# Editing a minibinder against a MarR family regulator

The target is a DNA-binding MarR family transcriptional regulator from Micrococcales.

Target sequence: MGRIHQKPISELLSYRLSRVAGTLSRSASVRYRREFDVSLGEWRVIALLGEKPGTTLNRLARRAALDKSQMSRVVARLEERGYVTRSAGARRSTMLTLTEAGLGVYDGLIGAANQRDQRLESLASPAKMRVFEEVLDALDVFARQMEAEEDTK

Starting binder: MSLFSKFQKEINELIEKFDPDDPDDLDYAIRKFDKLKDKYFKEAKGKNLGKLEYLVRYFESFVEEAR

Predicted complex (target, then binder):
């Protein structure tokens, strides 16, 4: 018998959150690959460019959690497929945006994502979901604080 | 070529001609864009406005970078 009881990794909140998020991501990725013929990397790029057009390659790589060489290959494939176009940016950077075909794929993806999100929102009563959203907001603040604390060490 | 694709092409050409070493060139680009926007939005009345608004946001991103 010990004086301090420690939770096993499977009971830690951070671990449970990671597993749930990963499981949700995997099933979404499988569906989008099947329905829209896009890889995970392609899906992320299309989603990010649909949200904010005219971003640079460097900003896009950071947001998509892809290294620069992976990002360059994904963008080249999307350009070849006619979903993305590029131009010179104001600071000698490459600016990227969706073509009309790419925007059409984005609209389909965002529609499917919102339909799925409605199912998630209906897992519990509106009152419970409001409390859950408050906890998510608090977790987001805490997670950013923890990240900042580690960067000062 | 669709209205969206024509507008996008003209925006890209405008951005391509931008000279960051000319202090007046951003204002010139904005004035040219405003004329393009008026042209395309007048023609697009109806279903395509949301798509063209996406391209307006694209040019706004360029302006943000140019500042």
């Amino acid at each position: 018998m010990g004086r301090i009881h420690q939770k096993p990794i499977s009971e830690l909140l951070s671990y449970r959150l990671s597993r749930v998020a990963g499981t949700l991501s995997r099933s979404a990725s499988v569906r989008y690959r099947r329905e829209f013929d896009v890889s995970l990397g392609e899906w992320r790029v299309i989603a990010l460019l649909g949200e904010k057009p005219g971003t640079t390659l460097n900003r896009l790589a950071r947001r998509a959690a892809l290294d620069k060489s992976q990002m360059s290959r994904v963008v080249a494939r999307l350009e070849e497929r006619g979903y993305v176009t590029r131009s010179a940016g104001a600071r000698r950077s490459t600016m990227l945006t969706l073509t009309e075909a790419g925007l059409g794929v984005y609209d389909g993806l965002i529609g499917a994502a919102n339909q799925r999100d409605q199912r998630l929102e209906s897992l519990a009563s509106p009152a419970k979901m409001r409390v859950f959203e408050e906890v998510l907001d608090a977790l987001d603040v805490f997670a950013r604080q923890m990240e900042a604390e580690e960067d000062t060490k | 070529m669709s209205l969206f694709s024509k507008f996008q092409k003209e925006i890209n050409e405008l951005i391509e001609k931008f000279d960051p070493d000319d202090p007046d060139d951003l204002d010139y680009a904005i004035r040219k864009f405003d004329k393009l926007k008026d042209k395309y939005f007048k023609e697009a009345k109806g279903k395509n406005l949301g798509k063209l608004e996406y391209l307006v946001r694209y040019f706004e991103s360029f302006v943000e970078e140019a500042r």

All structures and outcomes here are computed, and none has been confirmed by experiment.

## Variant 1

Problem: The starting binder is the incumbent, replaced only when a variant beats it. Binder Y54, in helix 3, packs against target L49, G50, P53, L98 and L103 and hydrogen-bonds to T97 and the L49 and L98 backbones. Binder E64 forms a salt bridge with target K52. Evaluate Y54Q+E64L: is predicted binding better, worse or equivalent?

Solution: Far worse. Q54 keeps target P53 and L103 and hydrogen-bonds to the G50 backbone, while L64 makes no lasting contact. Losing the ring's packing probably matters, though the salt bridge goes too.

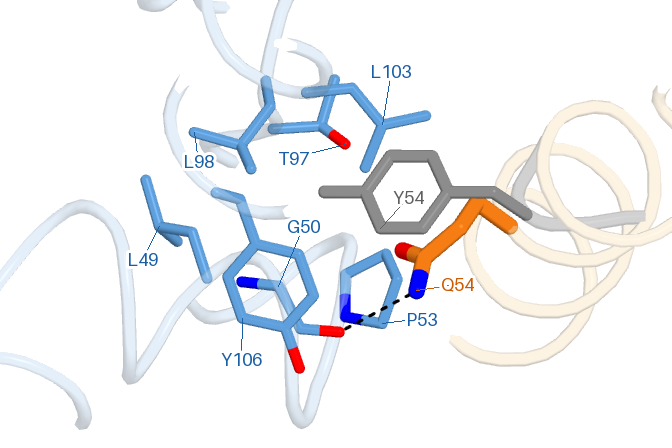
Y54Q near target L49, P53, L98 and L103, with the old side chain gray, the new one orange and target residues blue. Only one of the repeated predictions is pictured each time, with dashes for its possible hydrogen bonds; only those that persist from model to model count as bonds in the text.

## Variant 2

Problem: One turn beyond Y54, binder Y58 rests against target P53, G54, M95 and T97 and hydrogen-bonds to S87. Is Y54L+Y58M predicted to bind more strongly or more weakly than the incumbent?

Solution: Much more weakly, with no reliable placement on the target. Hydrophobicity alone seems unable to replace both tyrosines' rings and hydroxyls.

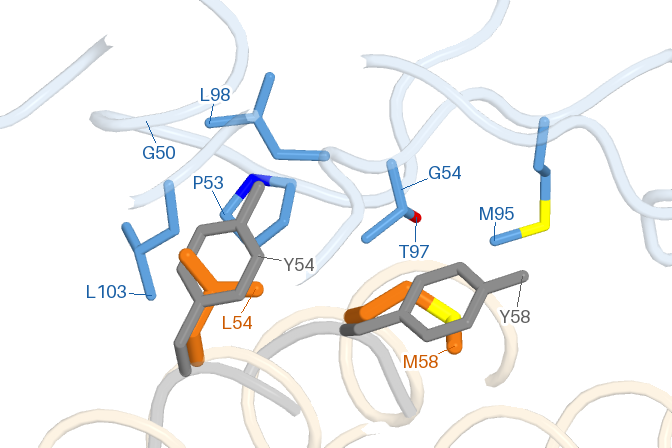
Y54L+Y58M near target P53, M95, T97 and L98.

## Variant 3

Problem: Binder Q8 (helix 1) hydrogen-bonds to the target's L98 backbone. Binder S61 (helix 3) does likewise with target P53 and touches G54. What would you predict for Q8R+S61N?

Solution: Roughly unchanged binding. R8 only grazes target T85, L98 and T99, while N61 preserves the P53 bond. Glutamine's hydrogen bond appears dispensable.

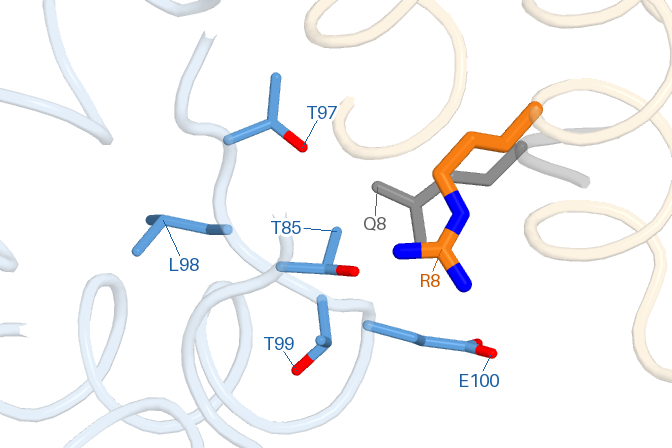
Q8R near target T85, L98 and T99.

## Variant 4

Problem: Binder D19 (a loop) and F41 (helix 2) make no persistent target contact. Rate the predicted effect of D19N+F41Y: helps, hurts or neutral?

Solution: It helps, and both edits enter the incumbent. Neither new residue engages the target, so contacts do not explain the gain.

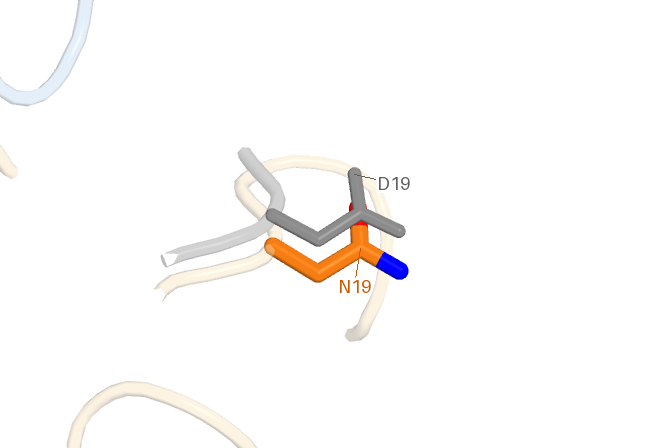
D19N, with no target residue near enough to draw.

## Variant 5

Problem: Binder Q8 bonds to the target's L98 backbone, while binder L49, in helix 3, has no stable target contact. Evaluate Q8L+L49P: is modelled binding better, worse or equivalent?

Solution: Better, and both edits join the incumbent. L8 packs against target T85, whose methyl group may suit leucine. P49 stays off the interface but could affect the helix, so neither edit earns sole credit.

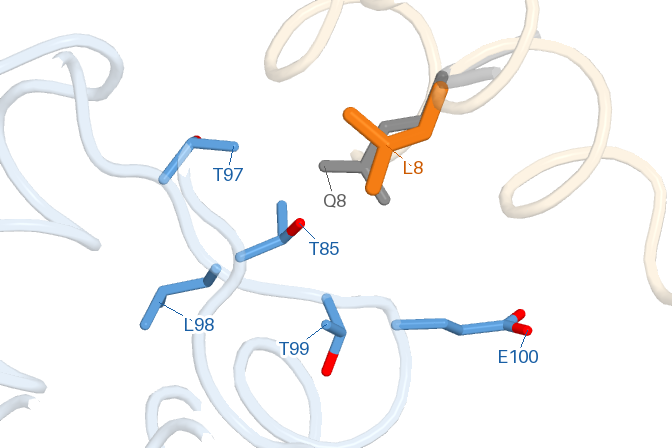
Q8L near target T85, T97 and L98.

## Variant 6

Problem: Binder N12 (helix 1) brushes target T85 and S87, and binder K51 (helix 3) pairs with target E100. Is N12F+K51R a stronger or weaker predicted binder than the incumbent?

Solution: A weaker one. F12 lies against target T85, S87 and T97, and R51 trades E100 for D107 and touches L103. Binder L8 loses target T85, and binder E65 its salt bridge with target R59. The new contacts may displace more useful ones.

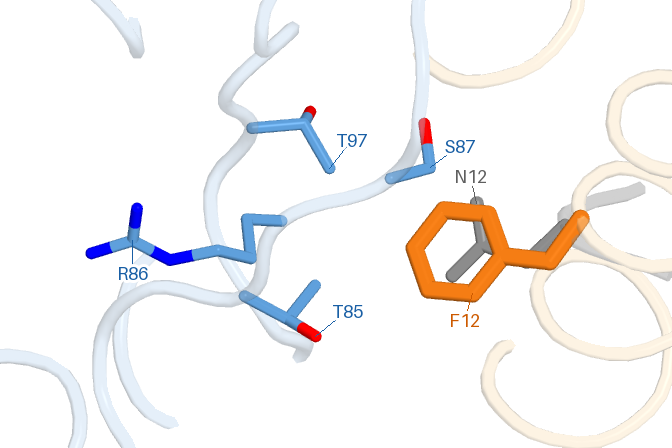
N12F near target T85, S87 and T97.

## Variant 7

Problem: Binder L8 touches target T85, and binder Y54 sits among target L49, P53, L98 and L103. What would you expect from L8P+Y54P?

Solution: Expect far weaker binding. No dependable binding position emerges. Proline lacks a backbone NH, so these edits probably disrupt both helices, besides removing the tyrosine.

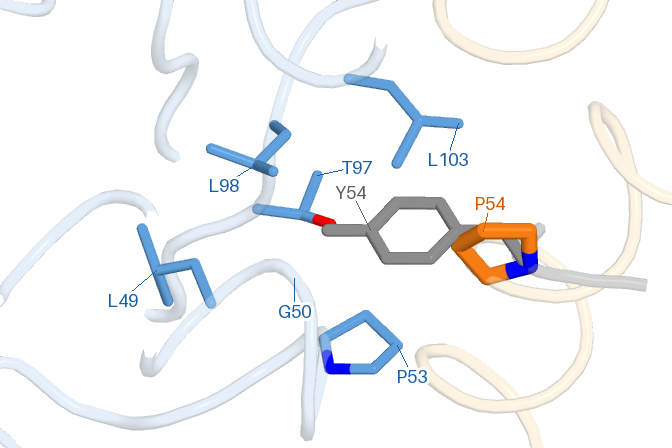
Y54P, overlaid on the incumbent's pose, near target L49, P53 and L98.

## Variant 8

Problem: In binder helix 1, S5 grazes target E100, and N12 grazes target T85 and S87. Rate S5D+N12S for predicted binding: helps, hurts or neutral?

Solution: Neutral. D5 hydrogen-bonds to the target's E100 backbone but brings like charges together, effects that may cancel. S12 remains marginal.

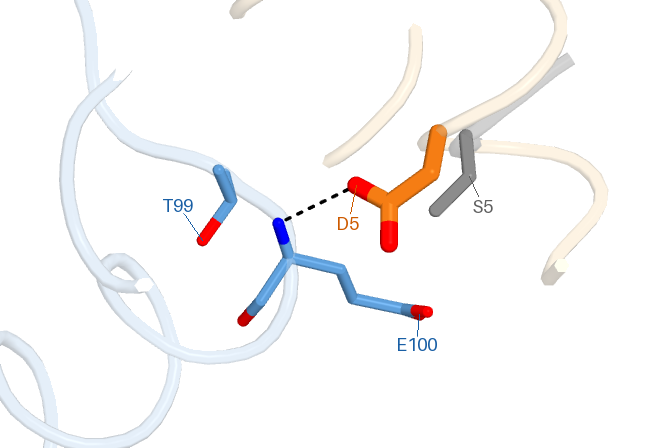
S5D near target T99 and E100.

## Variant 9

Problem: Binder E16 (helix 1) hydrogen-bonds to the target's A88 backbone, and binder Y58 covers target P53, G54, M95 and T97. Evaluate E16D+Y58E: is computed binding better, worse or equivalent?

Solution: Far worse, with no trustworthy placement. Burying a carboxylate against this uncharged patch is a likely cause, although shortening E16 may contribute.

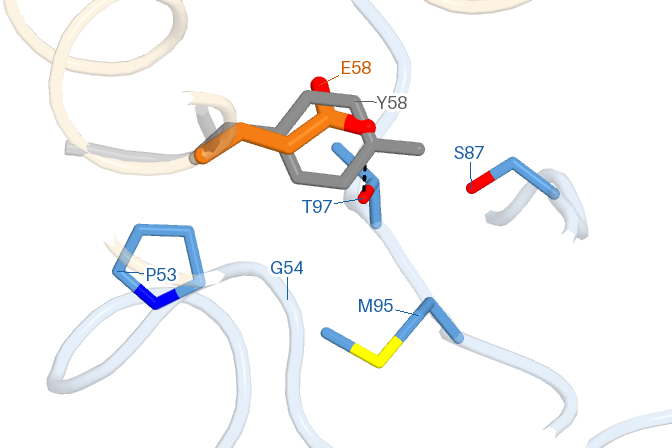
Y58E near target P53, M95 and T97.

## Variant 10

Problem: Binder Y58 spans target P53 to M95, and the backbone of binder A66, ending helix 3, hydrogen-bonds to target R91. Is Y58Q+A66V predicted to be stronger or weaker than the incumbent?

Solution: Weaker. Q58 touches target P53 and bonds to T97 but loses G54, S87 and M95. V66 packs against target A90 instead of bonding to R91. Glutamine probably covers too little of the ring's footprint.

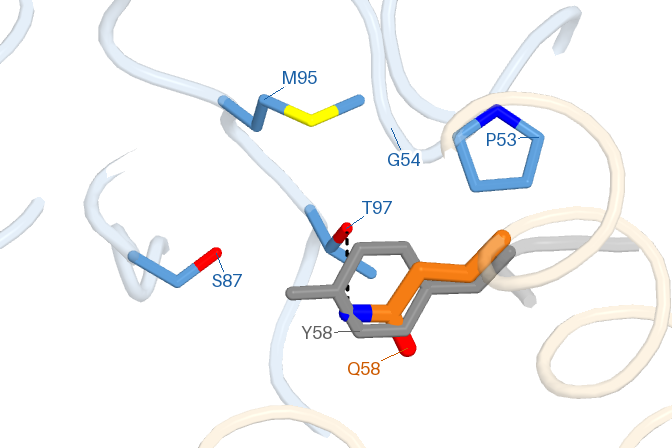
Y58Q near target P53, S87, M95 and T97.

## Variant 11

Problem: Binder F4 (helix 1) lies against target T99, E100 and L103. Binder E65 (helix 3) pairs with target R59, and its backbone bonds to R91. What would you predict for F4E+E65D?

Solution: Far weaker binding. E4 loses target T99 and L103 and puts its negative charge beside E100. The shorter D65 bonds to the target's A90 backbone but misses R59. Either edit could be costly.

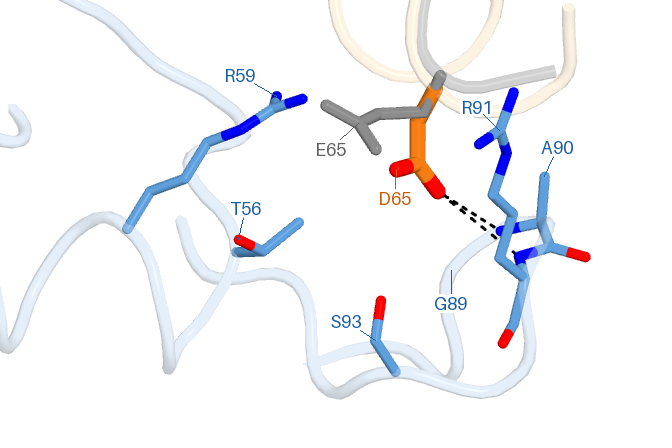
E65D near target R59, A90 and R91.

## Variant 12

Problem: Binder F18, in a loop, touches target A90. Binder R57 (helix 3) rests on target P53 and bonds to the E51 backbone. Rate the modelled effect of F18Y+R57K: helps, hurts or neutral?

Solution: Neutral. K57 keeps only target P53. Y18 leaves target A90, but binder P20 and D21 now touch it, perhaps compensating.

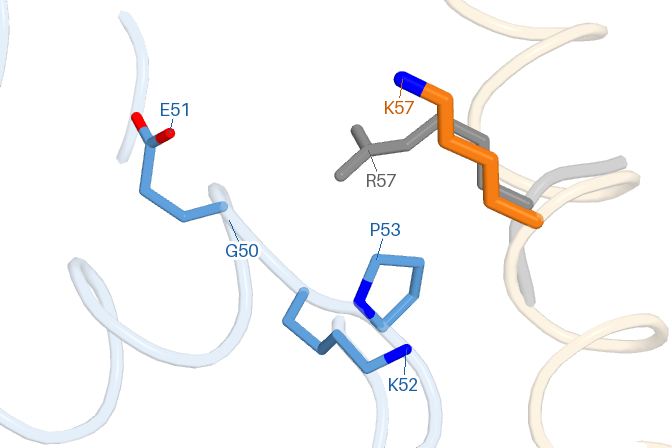
R57K near target E51 and P53.

## Variant 13

Problem: Binder F4 covers target T99, E100 and L103, and binder Y58 covers target P53, G54, M95 and T97. Evaluate F4Y+Y58Q: is predicted binding better, worse or equivalent?

Solution: Far worse. Y4 retains its packing and adds a bond to the target's L98 backbone, but Q58 holds only target P53 and T97. Y58Q, shared with variant 10, is the likelier cause.

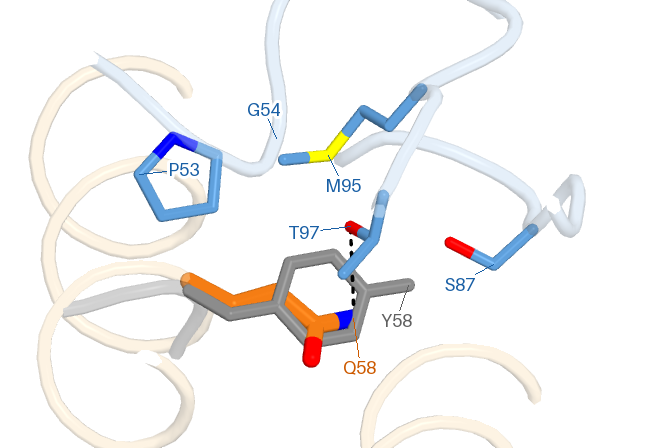
Y58Q near target P53, G54, M95 and T97.

## Variant 14

Problem: Binder F4 meets target T99, E100 and L103, while binder R57 meets target E51 and P53. Is F4Y+R57Q a stronger or weaker predicted binder than the incumbent?

Solution: Neither; it is about equivalent. Y4 again bonds to target L98, and Q57 keeps only target P53. Either ring seems acceptable at position 4, which further implicates Y58Q in variant 13.

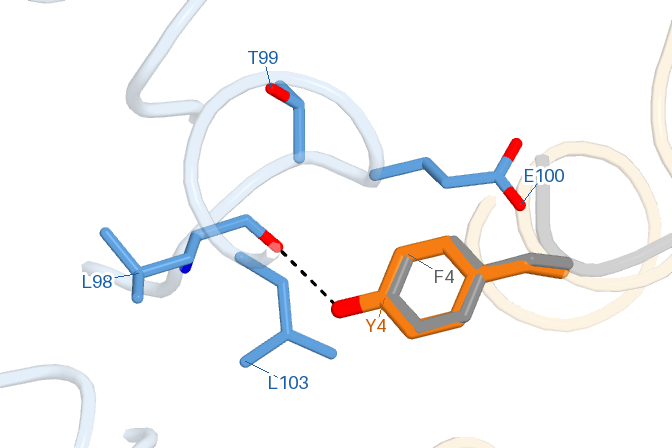
F4Y near target L98, T99, E100 and L103.

## Variant 15

Problem: Binder Y58 packs between target P53 and M95, and binder A66 bonds to target R91 through its backbone. What would you expect from Y58G+A66R?

Solution: Expect weaker binding. G58 scarcely reaches target P53, G54 and M95, and R66 only skims target T56, S93 and T94. Binder I15 picks up target S87 and M95, perhaps partly replacing the ring.

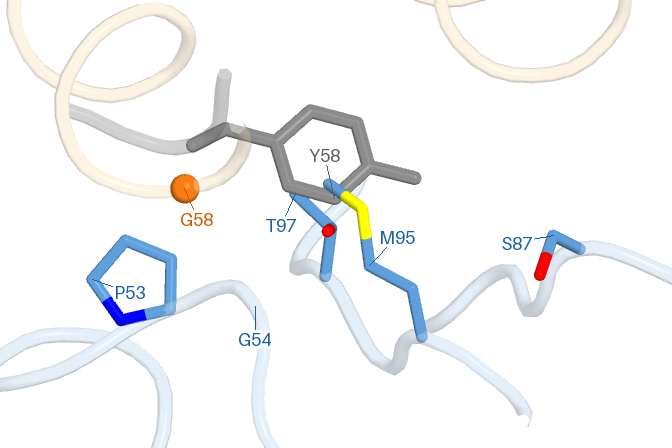
Y58G near target P53, G54 and M95.

## Variant 16

Problem: Binder E16 and S61 hydrogen-bond to the backbones of target A88 and P53, respectively. Rate E16S+S61N for predicted binding: helps, hurts or neutral?

Solution: Neutral. S16 loses its bond, while N61 keeps its own and touches target K52. E16 looks dispensable, pointing toward Y58E as the main cost in variant 9.

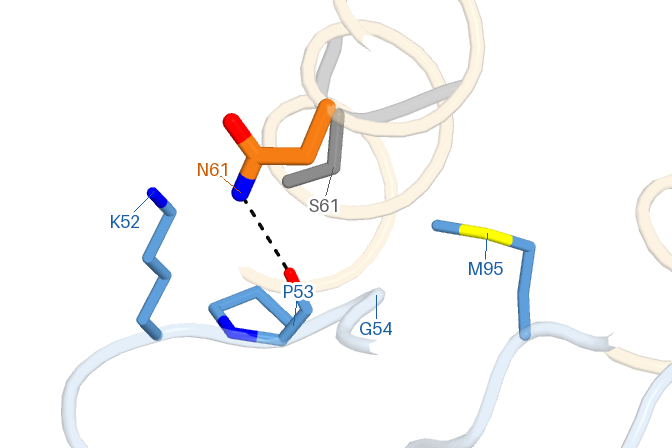
S61N near target K52, P53 and G54.

## Variant 17

Problem: Binder Y58 and S61 both contact target P53 and G54, with Y58 also reaching S87, M95 and T97. Evaluate Y58L+S61D: is modelled binding better, worse or equivalent?

Solution: Far worse. L58 retains only target P53. D61 forms a salt bridge with target K52 but gives up the P53 backbone bond. One new charge pair apparently cannot offset these losses.

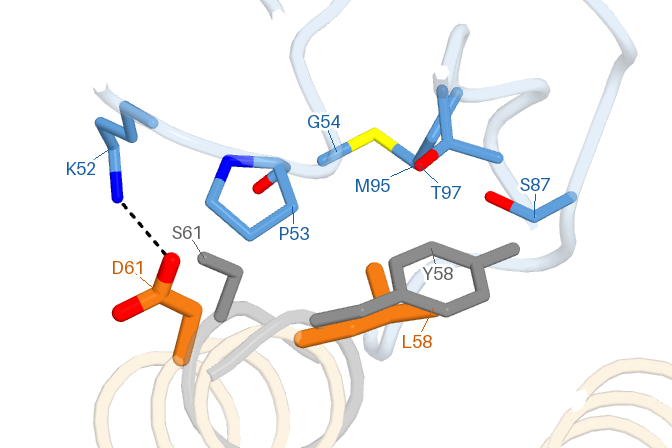
Y58L+S61D near target K52, P53, M95 and T97.

## What the target wants

The best design is variant 5, carrying Q8L+D19N+F41Y+L49P. It has a confidently modelled interface and is predicted to bind far better than the starting binder.

Final binder: MSLFSKFLKEINELIEKFNPDDPDDLDYAIRKFDKLKDKYYKEAKGKNPGKLEYLVRYFESFVEEAR

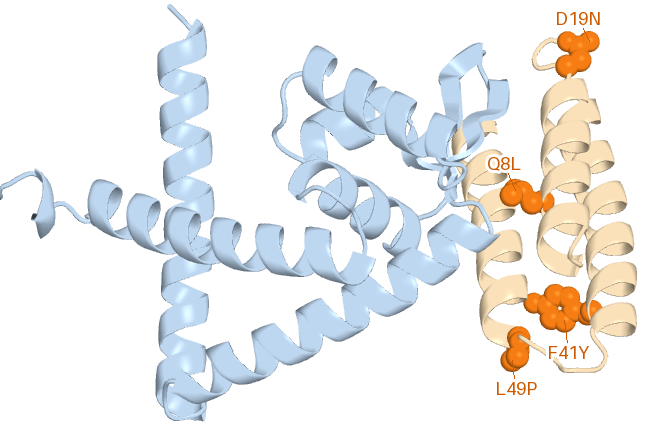
The final complex, with the target pale blue, the binder pale orange and side chains changed from the start as orange spheres.

The predictions favor tyrosines at binder positions 54 and 58, flanking target P53. Their rings cover nonpolar surface at target L49, M95, L98 and L103, with hydrogen bonds nearby. Every variant replacing either fares worse, although each carries a second edit.

Around this core, they favor an aromatic at binder position 4 against target L103, a neutral hydrogen-bond donor at 61 for the target's P53 backbone and, more tentatively, leucine at 8, lysine at 51 for target E100 and glutamate at 65 for target R59. Binder positions 5, 16, 18 and 57 tolerate the substitutions tried. N19, Y41 and P49 come with the predicted gains, for reasons the contacts leave open.

The predictions argue against losing either tyrosine, placing acids at binder positions 4 or 58, putting prolines at the helical contact positions 8 and 54, and adding bulk that displaces existing contacts.